Client: The target is a bacterial ATP synthase F1 complex delta/epsilon subunit N-terminal domain-containing protein.

Target sequence: MAEQPRFKVKVFSPYQTFYKGTALSLSAQNATGPFDVLFNHGNFFTLISPGIVRVDTGYDTVEIEVTRGIMRVADNNVTLFANV

Starting nanobody, numbered sequentially: QVQLVESGGGLVQAGGSLRLSCTASGYTFSDFFLAWYRQAPGKERELVAAIFGEVFETYADSVKGRFTISRDNTKNTVSLQMDSLKPEDTAVYYCNAVDDNVDEDDDKYFWGQGTQVTVSS

A model of the two together, with the target as the first chain:
Amino acid sequence: MAEQPRFKVKVFSPYQTFYKGTALSLSAQNATGPFDVLFNHGNFFTLISPGIVRVDTGYDTVEIEVTRGIMRVADNNVTLFANV
Amino acid sequence: QVQLVESGGGLVQAGGSLRLSCTASGYTFSDFFLAWYRQAPGKERELVAAIFGEVFETYADSVKGRFTISRDNTKNTVSLQMDSLKPEDTAVYYCNAVDDNVDEDDDKYFWGQGTQVTVSS
Repeated sequence: MAEQPRFKVKVFSPYQTFYKGTALSLSAQNATGPFDVLFNHGNFFTLISPGIVRVDTGYDTVEIEVTRGIMRVADNNVTLFANV
Repeated sequence: QVQLVESGGGLVQAGGSLRLSCTASGYTFSDFFLAWYRQAPGKERELVAAIFGEVFETYADSVKGRFTISRDNTKNTVSLQMDSLKPEDTAVYYCNAVDDNVDEDDDKYFWGQGTQVTVSS
């Protein structure tokens, strides 16, 4: 059985970390609409539109309500600076 | 031991300009999330501007078109150019740096002490 690859995720604000761990996928939204991040996603910077960011950990789904954010996707790492 | 030091605040008349600077010691900004926040008396601290890497910038709607954030990694500084200042811009301005490296075990959240900006009518 092939093992699904994982990438690292950190969601934080200037005051606290909301999530730090690994994920099978992440879903979010920007000005162009919803999008998904999987392993080996290309480099990507975007503003995050209001809504729920969902992190599929393979064991559960972590949901983070974001009013505004900045996301970087690079080198199998996702960093979301939330509620900016 | 990271320390952030703000400078450039002061008293200015409406329509004037100020340039804030924030310099870090003990750490290099190169991959940091850098931001300016402000807090007026009796108000919540609010985001003014943020820069991620060297090119990705965002601004509060109330300052868009008037303020410009920039960084200089060779001088380990982040700056906020504030033009067309209004009395409602009066606040303590704080420099903020946040390490966005997921691999590190320690969260690195740094705030400066703040610099007062007062805009008179």

Consultant: Every structure and outcome here is a computed prediction, untested by experiment.

Client: What do A50Y and F56T do? In the nanobody's CDR2, Ala50 grazes target Ile70, while Phe56 rests against target Phe45, Thr46, Leu47 and Ile70.

Consultant: The pair is predicted to impair binding, and no reliable pose emerges. Tyrosine may crowd the interface, or threonine may cover too little of that hydrophobic patch.

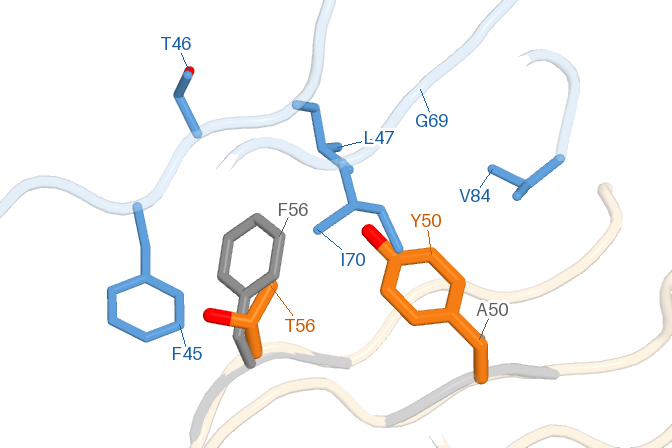
A50Y and F56T laid onto the starting pose near target Phe45, Leu47 and Ile70, with old side chains gray, new ones orange and target residues blue. Each close-up shows one of several predicted models, with close polar atoms joined by dashes; the text counts only contacts that most of the models share.

Client: And Y59K? Tyr59, also in CDR2, has no consistent target contact.

Consultant: The mutant ranks about the same. Lysine only brushes target Arg68, so this side chain seems to contribute little.

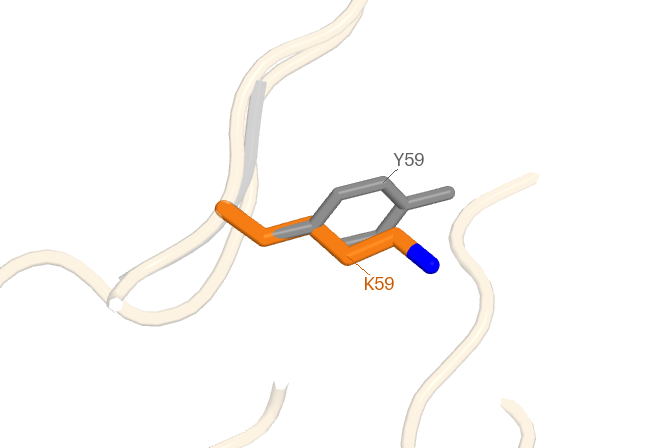
Y59K, with no target residue near enough to draw.

Client: What about F56M with T58L? Phe56 covers that hydrophobic patch, and neighboring Thr58 touches target Ile70.

Consultant: Predicted binding holds level. Met56 keeps the ring's partners, and Leu58 reaches target Leu47 and Arg68 as well as Ile70. A flexible hydrophobic chain apparently can stand in for the ring.

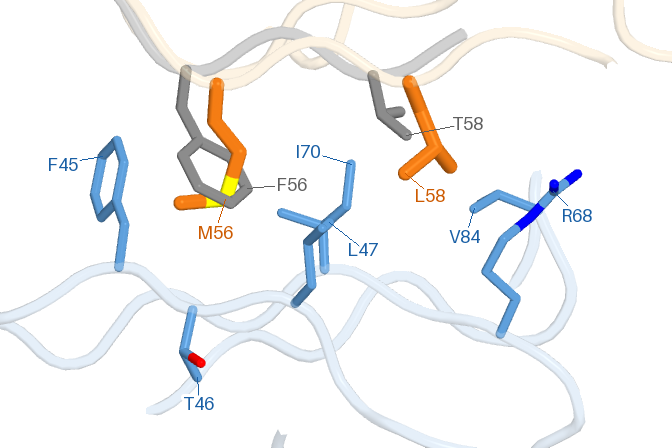
F56M and T58L beside target Phe45, Leu47, Arg68 and Ile70.

Client: In CDR3, Asp105 skims target Lys20, while Tyr109 lies against target Pro14 and Gln16 and hydrogen-bonds to Thr17. How do D105E and Y109F fare?

Consultant: The ranking hardly moves. Glu105 stays marginal, and Phe109 meets target Pro14, Tyr15 and Gln16 without the bonds to Thr17, which suggests those bonds are dispensable.

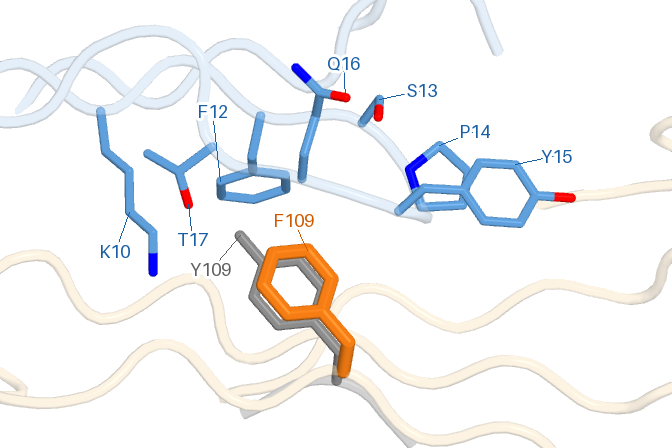
Y109F beside target Pro14, Tyr15, Gln16 and Thr17.

Client: V98A shortens a CDR3 residue that sits against target Phe12 and Phe81. What follows?

Consultant: There is no clear predicted gain or loss. Alanine keeps only Phe12, and the nanobody's Asp100 loses its own contact with that ring. This much lost packing seems tolerable.

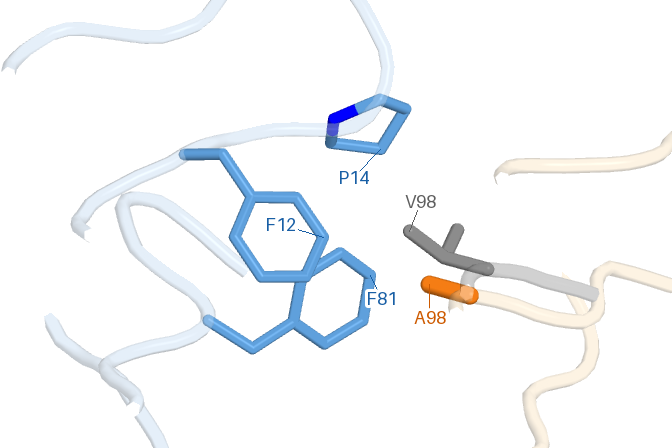
V98A near target Phe12, Pro14 and Phe81.

Client: And V102Y? This CDR3 valine lightly touches target Lys8, Lys10, Lys20 and Asn77.

Consultant: The modelled interaction is essentially unchanged. Tyrosine merely grazes Lys20, apparently finding no use for its extra bulk.

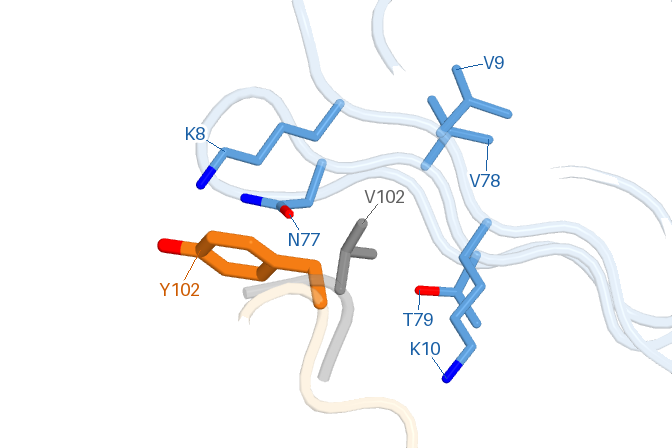
V102Y near target Lys8, Lys10 and Asn77.

Client: What does F52I do? Phe52 in CDR2 contacts target Phe45, Ile70 and Arg72.

Consultant: It ranks alongside the starting design, which remains the running best. Isoleucine loses Arg72 but keeps the hydrophobic partners, so an aromatic ring looks unnecessary.

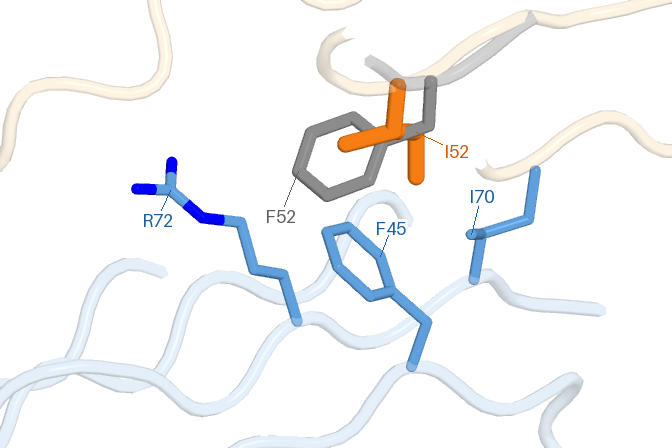
F52I facing target Phe45, Ile70 and Arg72.

Client: How about F56L with D100R? Phe56 lies on the target's Phe45 patch, while Asp100 in CDR3 touches target Phe12 and Thr79 and forms a salt bridge with Arg72.

Consultant: This is a predicted loss, with no dependable pose. Placing arginine opposite Arg72 plausibly turns attraction into repulsion, although Leu56 could share the blame.

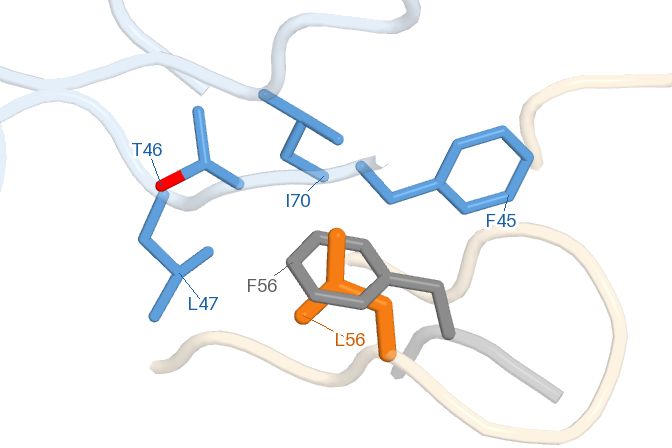
F56L by target Phe45, Thr46, Leu47 and Ile70.

Client: What about Y109N, replacing the tyrosine that meets target Pro14, Gln16 and Thr17?

Consultant: It is predicted to improve binding and becomes the running best. Asn109 touches Pro14 and hydrogen-bonds to its backbone. The nanobody's framework residues Tyr37 and Arg45 now reach target Tyr15, while its Phe56 leaves target Thr46 and Ile70. A short polar side chain may let this target loop settle closer.

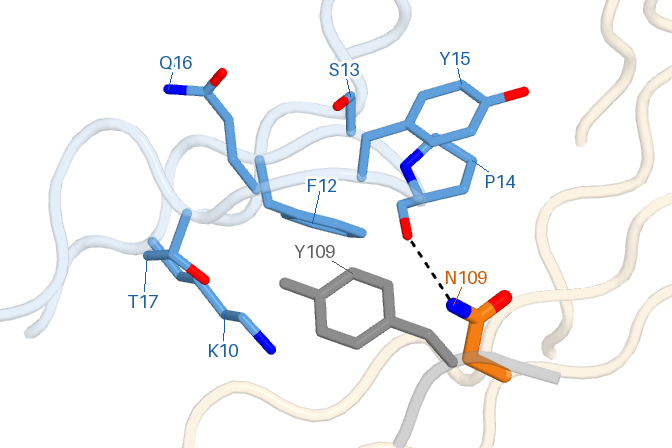
Y109N beside the target's Pro14 and Tyr15 loop.

Client: Next are I51S, F52Y and Y59E in CDR2. Ile51 grazes target Ile70, Phe52 contacts Phe45, Ile70 and Arg72, and Tyr59 now has a backbone hydrogen bond to target Arg68.

Consultant: The modelled interaction gets weaker. Tyr52 hydrogen-bonds to Arg72 but leaves Ile70, Ser51 makes no lasting contact, and Glu59 only brushes Arg68. The new bond may not repay the lost packing and backbone bond, though no single change can be blamed.

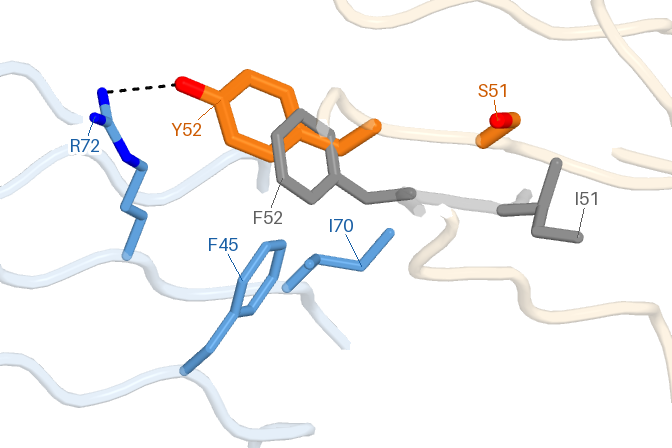
F52Y and I51S near target Phe45, Ile70 and Arg72.

Client: And D100P with D103E? Asp100 pairs with target Arg72 and touches Thr79, while Asp103, further along CDR3, pairs with target Lys8.

Consultant: The mutant ranks worse. Glu103 keeps its salt bridge. Pro100 gains a backbone hydrogen bond to Thr79 but loses Arg72, and the nanobody's Phe33 shifts from target Phe12 and Ile70 toward Arg72. Proline's rigidity may distort the loop.

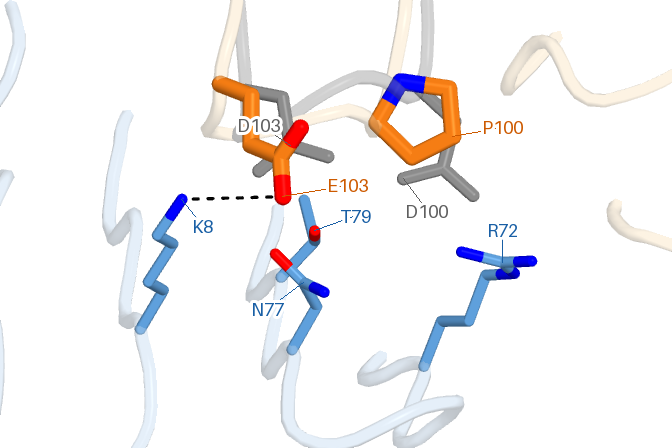
D100P and D103E near target Lys8, Arg72 and Thr79.

Client: D100N also replaces that partner of Arg72. It comes with E104D, where Glu104 makes a backbone hydrogen bond to target Lys20. What happens?

Consultant: Predicted binding stays about level. Asn100 hydrogen-bonds to target Thr79, and although Asp104 scarcely reaches Lys20, the nanobody's Asp107 forms a salt bridge with it. The Arg72 salt bridge therefore seems replaceable by other polar contacts.

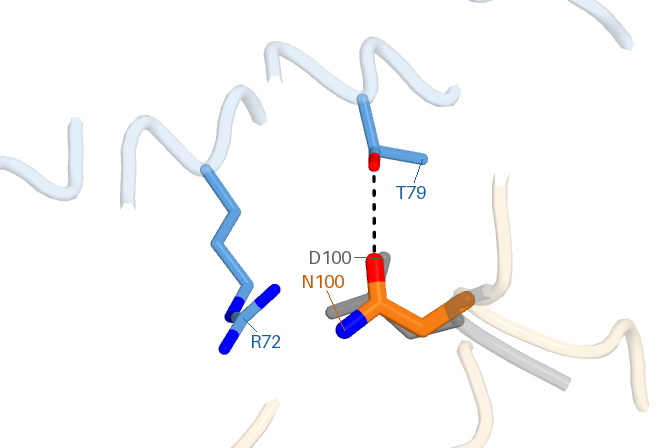
D100N beside target Arg72 and Thr79.

Client: What does F33V do? Phe33 in CDR1 sits against target Phe12, Ile70 and Phe81.

Consultant: It brings a predicted gain and is carried forward. Valine keeps only Phe81, but the nanobody's Val98 now reaches that ring too, and its Asp100 gains contact with target Phe12 and a backbone hydrogen bond to Arg72. Removing bulk probably lets CDR3 sit closer to the target's strands.

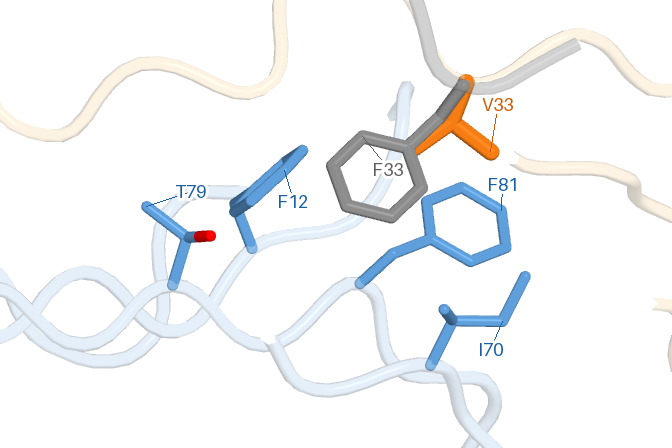
F33V facing target Phe12, Ile70 and Phe81.

Client: How about T58N with N109V? Thr58 touches target Ile70, and Asn109 hydrogen-bonds to the backbone of target Pro14.

Consultant: The modelled interaction gets much weaker. Asn58 touches target Leu47 and Ile70, while Val109 stays against Pro14 without the hydrogen bond. CDR3 also loses bonds to target Lys10, Arg72 and Thr79. Losing the Pro14 anchor may unseat the loop, but asparagine on a hydrophobic patch could also hurt.

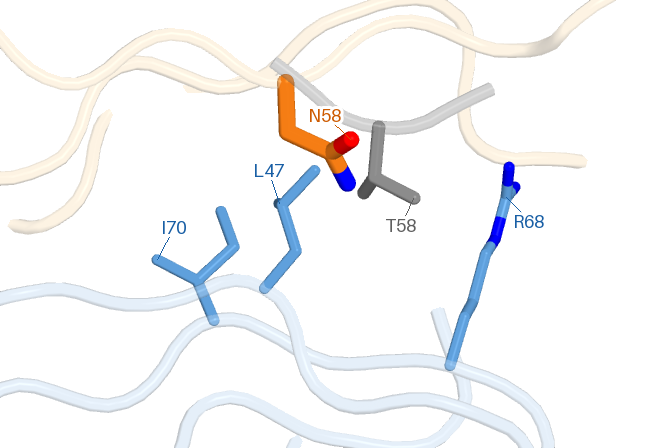
T58N near target Leu47, Arg68 and Ile70.

Client: And N96H with D103N? Asn96, at the base of CDR3, touches target Pro14, and Asp103 forms its salt bridge with target Lys8.

Consultant: Together they give a large predicted loss. His96 reaches target Phe81 as well as Pro14, and Asn103 hydrogen-bonds to Lys8. The nanobody gains CDR1 contacts with target Phe45 and Arg72 but loses framework contacts with Tyr15 and Asn83, suggesting that the bulkier histidine tilts it.

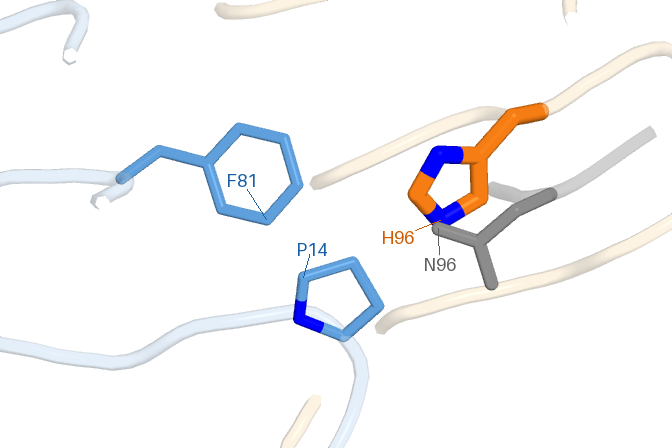
N96H between target Pro14 and Phe81.

Client: What about F52M and D99S? Phe52 contacts target Phe45, Ile70 and Arg72, while Asp99 in CDR3 hydrogen-bonds through its backbone to target Lys10.

Consultant: This mutant ranks better and takes over as the running best. Both new residues keep those contacts, while the nanobody's Val33 reaches target Phe12 and its Leu47 reaches target Phe81. Flexible methionine may allow a snugger fit, though Ser99 could equally contribute.

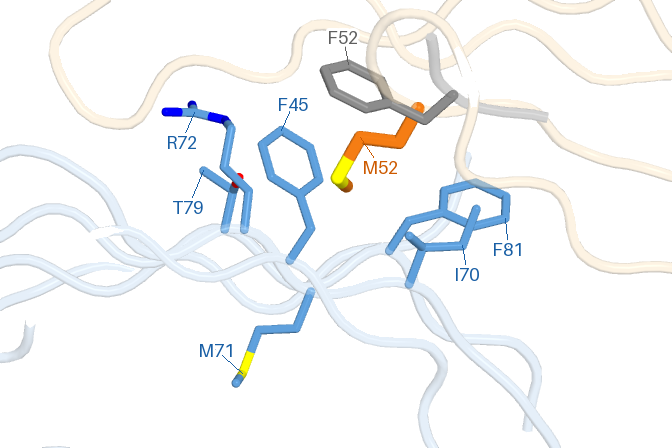
F52M near target Phe45, Ile70 and Arg72.

Client: Does S30R matter? Ser30 in CDR1 has no regular partner on the target.

Consultant: The prediction shows no real difference. Arginine finds no partner either, so it probably stays in solvent.

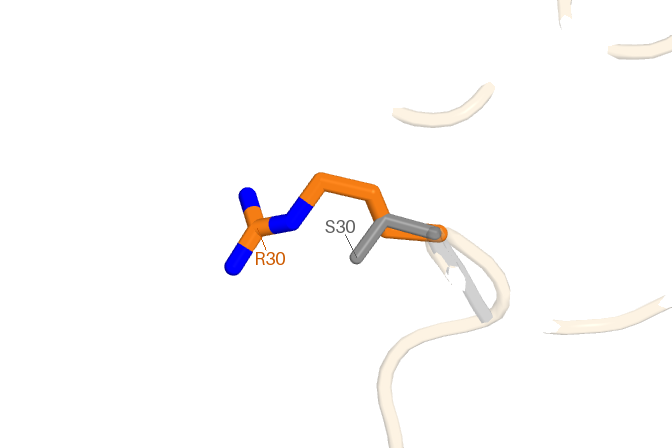
S30R, with no target residue within drawing range.

Client: And V33W, where valine touches target Phe12 and Phe81?

Consultant: It is predicted to impair binding severely. Tryptophan keeps both and adds target Ile70, Arg72 and Thr79, but the nanobody's Met52 loses Arg72 and its Val98 loses Phe81. The large ring seems to displace its neighbors, consistent with valine outranking phenylalanine here.

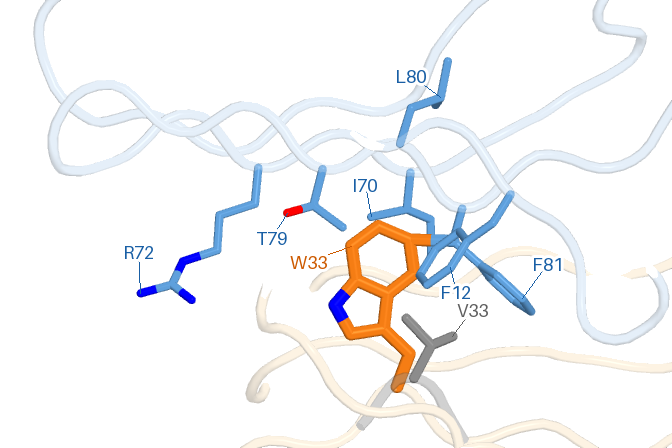
V33W among target Phe12, Ile70, Arg72, Thr79 and Phe81.

Client: What do T28D, D103N and N109S do? Thr28 in CDR1 lacks a stable target contact, Asp103 pairs with target Lys8, and Asn109 bonds to the backbone of target Pro14.

Consultant: The modelled interaction gets stronger, and all three are kept. Asp28 remains unengaged, Asn103 hydrogen-bonds to Lys8, and Ser109 preserves the Pro14 bond. The nanobody's Val98 gains contact with Pro14, and its Asp107 hydrogen-bonds to target Thr17. Serine's small size may help, but credit cannot be separated. D103N's presence here also points toward His96 as the cause of the earlier predicted loss.

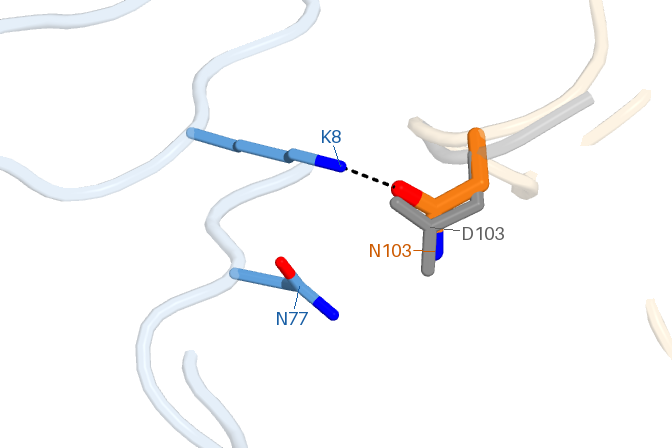
D103N beside target Lys8 and Asn77.

Client: Which design is best overall?

Consultant: That last mutant, which ranks far better than the start and has a confidently predicted interface. It carries T28D, F33V, F52M, D99S, D103N and Y109S.

Final sequence: QVQLVESGGGLVQAGGSLRLSCTASGYDFSDFVLAWYRQAPGKERELVAAIMGEVFETYADSVKGRFTISRDNTKNTVSLQMDSLKPEDTAVYYCNAVSDNVNEDDDKSFWGQGTQVTVSS

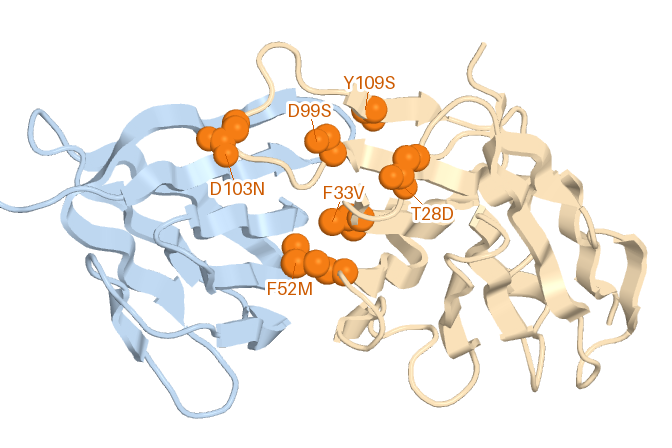
The final complex, with the target pale blue, the nanobody pale orange and the changed side chains as orange spheres.

Client: So what does this target want from a binder?

Consultant: The predictions favor modest hydrophobic side chains against the target's Phe12, Phe45, Ile70 and Phe81. On the nanobody, that means valine at 33, valine or alanine at 98, methionine or another nonpolar residue at 52, and phenylalanine or methionine at 56.

At the target's Pro14 and Tyr15 loop, they favor serine or asparagine at nanobody position 109 to bond with the backbone, with Asn96, Tyr37 and Trp111 packed alongside. The target's Lys8, Lys10, Lys20 and Arg72 suit acidic or neutral polar CDR3 residues, such as Asp100, Asn103 and Asp107, supported by backbone hydrogen bonds.

The clearest thing to avoid is a large ring at 33, where extra contacts come with weaker predicted binding. Added bulk at 50 or 96, threonine at 56, asparagine at 58, arginine or proline at 100, and valine at 109 also look unfavorable, although each appears only alongside another change.